Biochemist: The target is a HIT domain-containing protein from an Oceanospirillaceae bacterium: MLAQPTDFHLDPRLEADCEFVVDLPISRLLLMNNASVPWFILVPRVDEATEMTHLAMPIQHQLLAEVNQVSQLLEQLYQPQNLNIGALGNVVSQLHIHVIGRFHSDPAWPSPVWGNLPNKPYIASELPKMLDKIRQRLG

The starting design is a 63-residue minibinder: VRIYRDGGATVYEFQLSDTRSVNIYVQVAPRRKVAHVEIFLFDPDDPDGIPLELLAAFTVKLR

Predicted complex (target, then binder):
């Protein structure tokens, strides 16, 4: 029996700002639509959860495993200088985890990316190929 | 059956043997009228409480 993929409600601001990549076992994987840095977001598919402590411990463990999987993907594809990993719930309260590749040459270095990147969306005609490449590496 | 809370979930723990339990985690989102269900396999002797396997994860609509 197949679960329906639309039973989870994604915050409209995440939906507007991000591209859907894939659903991992617990989280929805998104790509922030800003080509300045590789910027992934994992959203655990638990409606009304806003903090890690709202998840049962084995769900937290699975989420961490998926964060690590995405981190390894990002390292393999982009070879960043380092990663920034965090959750910031002040504007979007739905629990979501950022995994961001950072470079000494990126426009925000050494500051956090929030408020410090130019508006640089991915080229729309190229985005499907890039998403397919990411999906193949995860699958 | 042992029933308890972990985070926002109600846990239904079924011990199958001395070395295996199946735990069902049900987290209700009442405003969205859904329940999120995760099923894990555990070794009850694991001192860290790390699951052996995620067996299933799915969402059920509520009335």
């Amino acid at each position: 029996m197949l679960a329906q993929p639309t039973d989870f409600h994604l915050d409209p601001r995440l939906e507007a700002d991000c591209e859907f990549v894939v659903d991992l076992p617990i989280s929805r994987l998104l790509l922030m639509n800003n080509a300045s840095v590789p910027w992934f977001i994992l959203v655990p598919r638990v409606d009304e959860a806003t903090e890690m402590t709202h998840l049962a411990m084995p769900i937290q463990h699975q989420l961490l495993a998926e964060v690590n999987q995405v981190s390894q993907l990002l390292e393999q594809l982009y070879q960043p200088q380092n990663l920034n990993i965090g959750a910031l719930g002040n504007v979007v309260s739905q629990l979501h985890i950022h995994v961001i590749g950072r470079f000494h040459s990126d426009p925000a270095w050494p500051s956090p990316v929030w408020g410090n990147l130019p508006n640089k969306p991915y080229i729309a005609s190229e985005l499907p190929k890039m998403l397919d490449k990411i999906r193949q590496r995860l699958g | 059956v042992r029933i308890y809370r972990d985070g926002g979930a109600t846990v239904y723990e079924f011990q199958l043997s001395d070395t295996r339990s199946v735990n069902i985690y049900v987290q209700v989102a009442p405003r969205r009228k859904v329940a999120h269900v995760e099923i894990f396999l555990f070794d009850p002797d694991d001192p860290d409480g790390i699951p052996l396997e995620l067996l299933a994860a799915f969402t059920v609509k509520l009335r």

How does it sit?

Structural biologist: It has no reliable placement. These structures are modeled, so every effect on binding is a prediction. Each binder mutant is compared with the template, the best design so far.

Biochemist: Is R32V/D48E/I50V expected to enhance or reduce affinity?

Structural biologist: Expected to reduce it. All three mutations lie in loops, but neither design docks convincingly, so contacts offer no explanation.

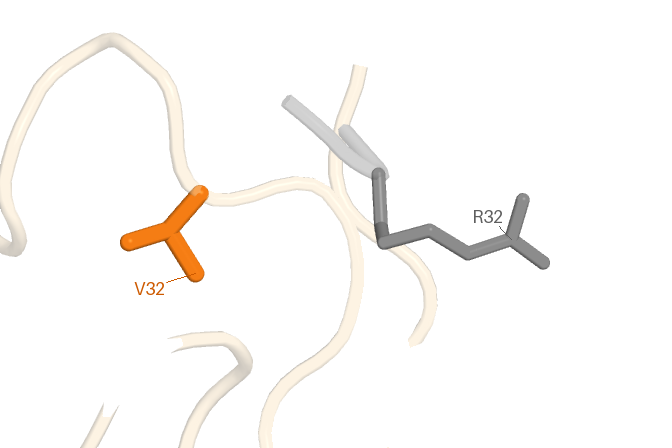
R32V, with the old binder overlaid on the new pose (old side chain gray, new orange); target residues, blue elsewhere, are too distant to draw. These views use one predicted model apiece and draw its polar contacts as dashes; a bond that most other predictions lack is treated as absent in the text.

Biochemist: Will the target be bound less tightly after E38F/D48E?

Structural biologist: No, far more tightly, by prediction, and this becomes the template. A clear pose emerges, with F38 on strand 4 against the target's I26, V46 and I59. That hydrophobic patch probably suits an aromatic ring better than a carboxylate. Binder E48 makes no lasting contact, though neither mutation is tested alone.

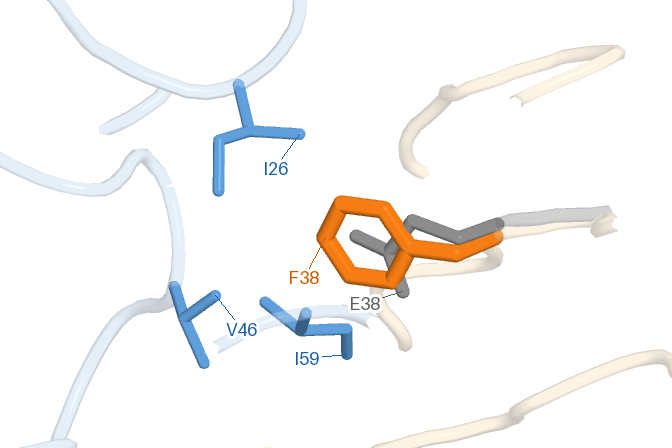
E38F with target I26, V46 and I59.

Biochemist: Can you tell me whether R32V/F42L improves or worsens binding?

Structural biologist: It improves predicted binding, and both mutations are kept. V32 gives up arginine's salt bridge to target D47 and packing against target E48, but keeps its backbone hydrogen bond to the latter. L42, like phenylalanine, touches target P58. Binder E48 and I50 now reach target H61, which may explain the gain.

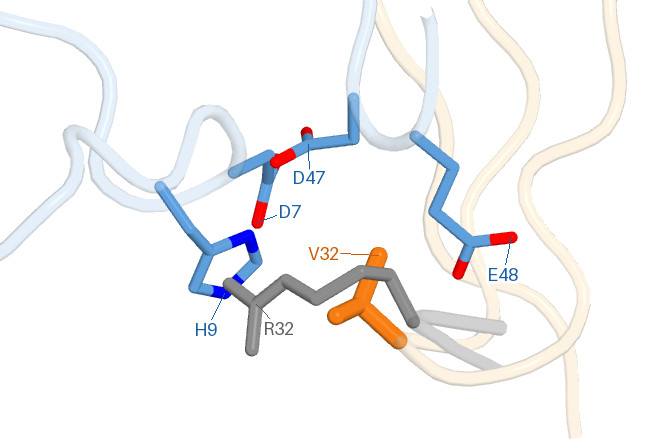
R32V with target D7, H9, D47 and E48.

Biochemist: Does the Y25W/F38M mutant still hold on as well?

Structural biologist: No, it is predicted to hold far less well, with no settled pose. Y25 on strand 3 normally lies against target A56 and P58. Tryptophan may crowd them, or flexible methionine may fill F38's patch poorly.

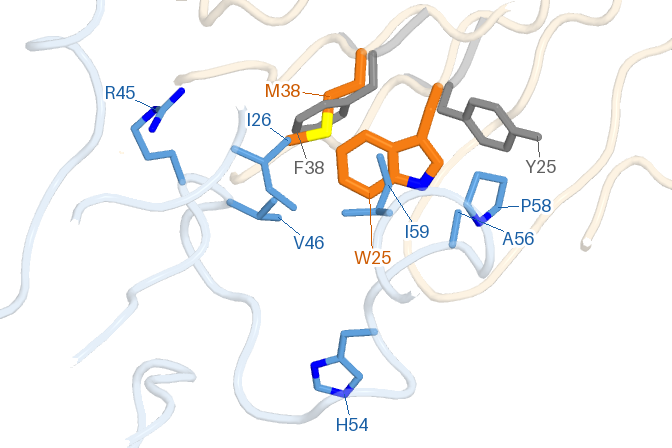
F38M and Y25W with target I26, V46, A56, P58 and I59.

Biochemist: Should D18E/V28I enhance or reduce affinity?

Structural biologist: It is expected to do neither, so the template stays. Loop position 18 and strand position 28 have no stable target contact, before or after.

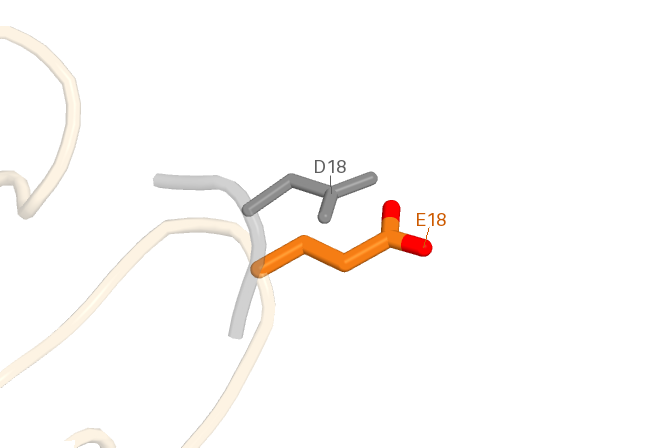
D18E, with no target residue near enough to draw.

Biochemist: Will binding be looser after V32T/H36N?

Structural biologist: Yes, in the model. T32 adds a hydrogen bond to target E48. On strand 4, however, N36 loses histidine's bond to the target's R45 backbone and its packing against target D47, while still hydrogen-bonding there. Binder A29, L54 and K61 also lose contacts, so the ring may help seat the binder.

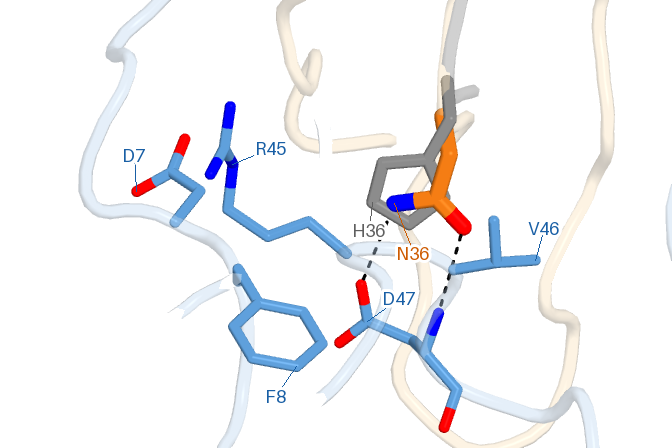
H36N with target R45, V46 and D47.

Biochemist: Does Y4W/V28I improve or worsen binding?

Structural biologist: Neither; the prediction looks neutral. Old or new, these side chains on strands 1 and 3 don't consistently engage the target.

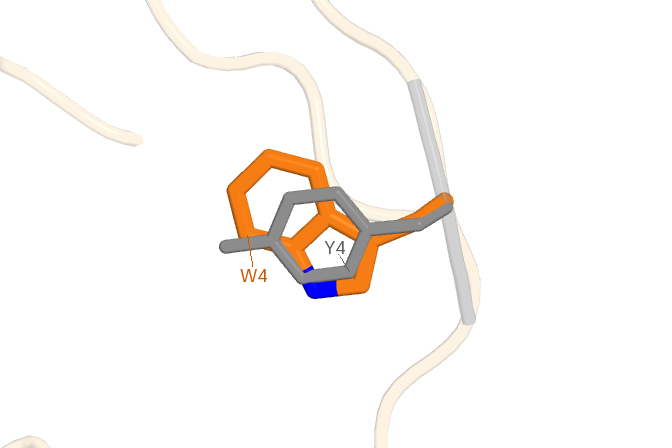
Y4W, with no target residue within drawing range.

Biochemist: Does P51I/K61R hold on as well as the template?

Structural biologist: No, its computed hold is weaker. I51 adds target Q62 to proline's contacts, and R61 on strand 5 gains a salt bridge to target D7. Yet binder E48 and I50 lose target H61, and binder F40 loses target Q62. Proline's rigidity may keep that loop positioned.

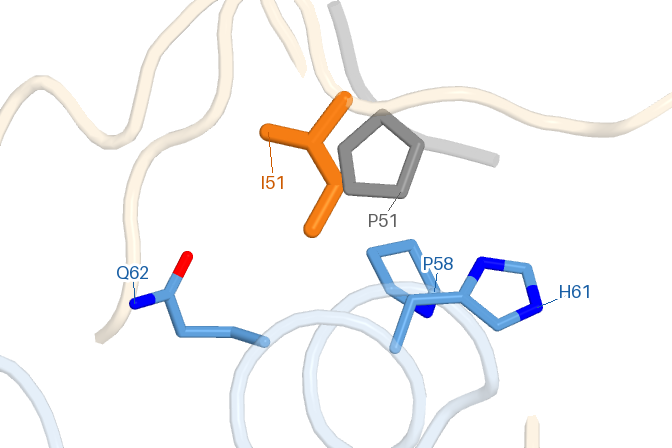
P51I with target P58, H61 and Q62.

Biochemist: Is H36I/F38M affinity-enhancing or affinity-reducing?

Structural biologist: Expected to be strongly reducing, with no dependable pose. Isoleucine cannot make H36's side-chain hydrogen bonds to target R45 and D47, and methionine lacks F38's ring. Either loss could matter.

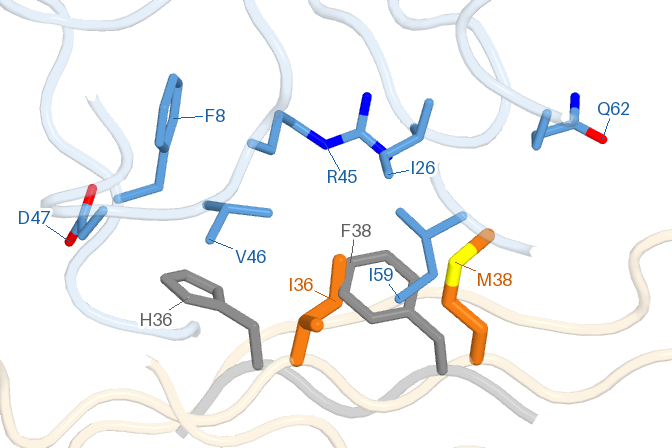
H36I and F38M with target I26, R45, V46, D47 and I59.

Biochemist: Will the target be bound less tightly after Y4W/V28I/I50V?

Structural biologist: No, about equally tightly in the model. Positions 4 and 28 remain unengaged, and the smaller V50 still reaches target H61.

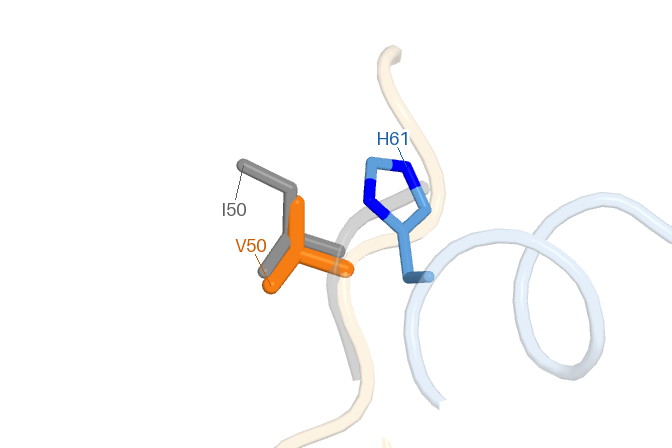
I50V with target H61.

Biochemist: Can you tell whether R31H/L42W helps or hurts?

Structural biologist: It worsens predicted binding. Loop residue H31 adds a hydrogen bond to target E48, and W42 still meets target P58. But binder E48 and P51 lose target H61, and binder F40 loses target Q62. Perhaps tryptophan's bulk displaces its neighbors.

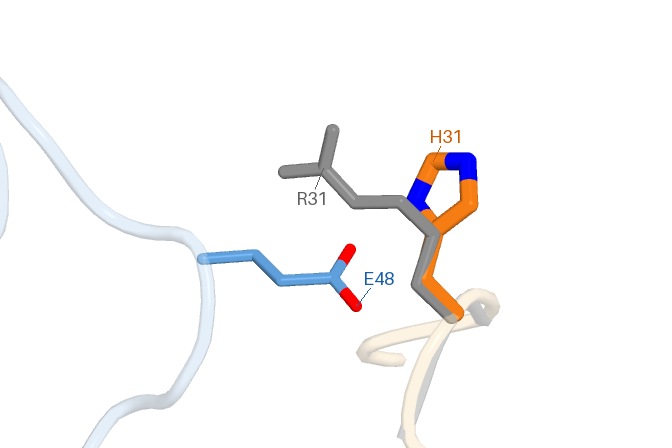
R31H with target E48.

Biochemist: Does V32T/E48N/T59S keep the template's grip?

Structural biologist: Yes, about the same, by prediction. T32 and S59 gain hydrogen bonds to target D47 and D7, respectively, and N48 keeps the backbone bond to target H61. Binder H36 loses a bond to target D47, and binder K61 leaves target D7, so gains and losses may cancel.

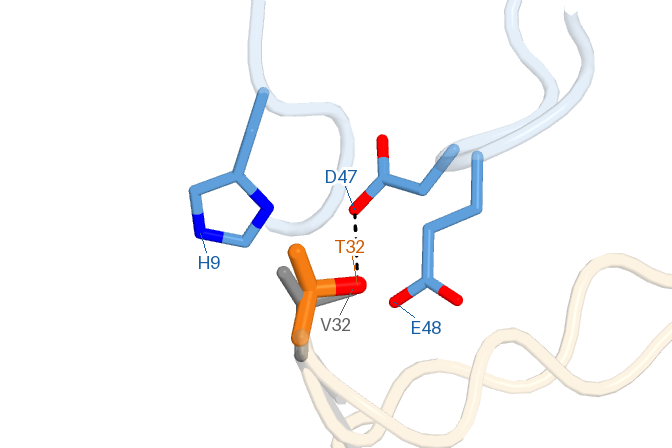
V32T with target H9, D47 and E48.

Biochemist: Would Y25V/F38I enhance or reduce affinity?

Structural biologist: A reduction is expected. V25 trades target A56 and P58 for I59, while I38 keeps target I26 and I59 but misses V46. Both are hydrophobic, so they may simply lack the rings' reach.

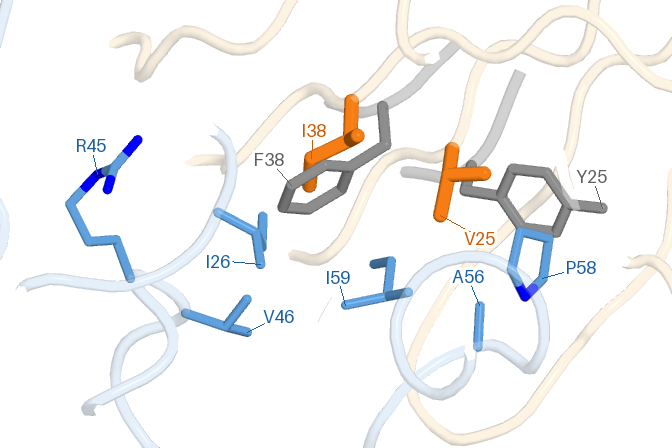
F38I and Y25V with target I26, V46, A56, P58 and I59.

Biochemist: Will Y4W/D18E/I50V loosen binding?

Structural biologist: No, predicted binding is tighter, and this becomes the template. The contacts don't explain why: V50 touches target H61 as isoleucine does, while W4 and E18 have no regular target partner. Each mutation also appears in a neutral mutant, always alongside V28I.

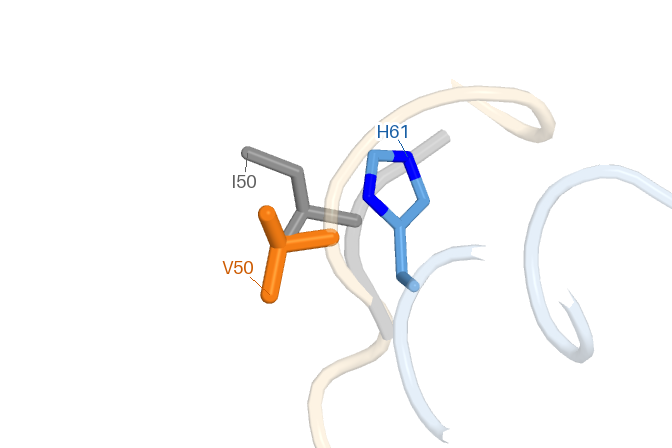
I50V beside target H61.

Biochemist: Does F38I/G49W/V50D improve or worsen binding?

Structural biologist: It greatly worsens modeled binding and leaves the pose uncertain. Besides removing F38's ring, it puts bulk and charge where binder G49 and V50 meet target H61. The other F38I mutant still docks, so the loop mutations probably contribute.

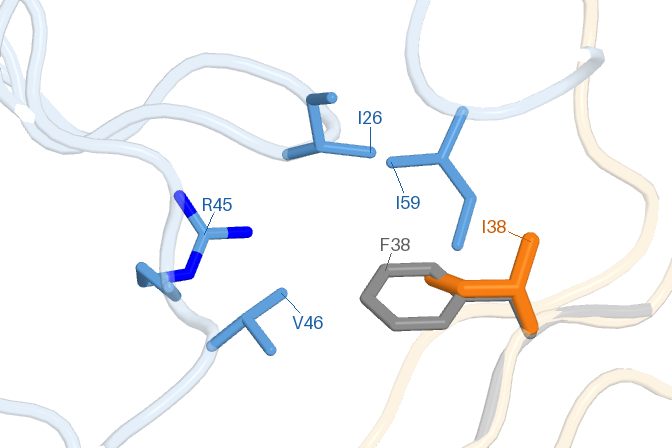
F38I, overlaid on the template's pose, with target I26, R45, V46 and I59.

Biochemist: Does A29F/R31H/E48N hold on as well as before?

Structural biologist: No, far less well by prediction, with no clear placement. A29 on strand 3 nestles against target D47 and E48, where phenylalanine may not fit. Other mutants with R31H or E48N keep their poses and those residues' backbone bonds, which points to A29F without isolating it.

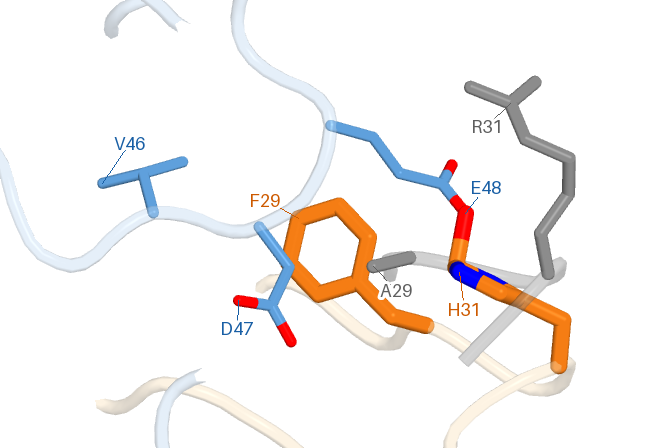
A29F and R31H with target V46, D47 and E48.

Biochemist: Which design is best overall?

Structural biologist: The one carrying Y4W, D18E, R32V, E38F, F42L, D48E and I50V, with a well-defined interface and far better predicted binding than the start: VRIWRDGGATVYEFQLSETRSVNIYVQVAPRVKVAHVFIFLLDPDDPEGVPLELLAAFTVKLR

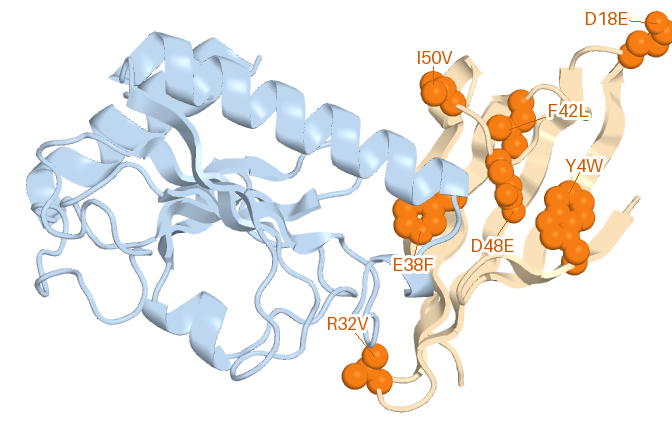
The final complex, with the target pale blue, the binder pale orange and mutated side chains as orange spheres.

Biochemist: What does this target want from a binder?

Structural biologist: The predictions favor hydrophobic side chains along the binder's strands: phenylalanine at 38 against target I26, V46 and I59, with binder Y25, F40 and L42 around target P58. Alongside, they favor histidine at 36 bonding to target R45 and D47, a small residue at 29, and backbone bonds from 31 and 32 to target E48, with valine serving at 32. Target H61 is met by binder loop 48–51, with glycine at 49, valine or isoleucine at 50, and proline at 51.

They disfavor replacing the rings at 25, 36, 38 or 51, adding bulk at 29, 42 or 49, and putting aspartate at 50, although all these lessons come from combined mutations. An added hydrogen bond or salt bridge brings no predicted gain here when established contacts are lost along with it.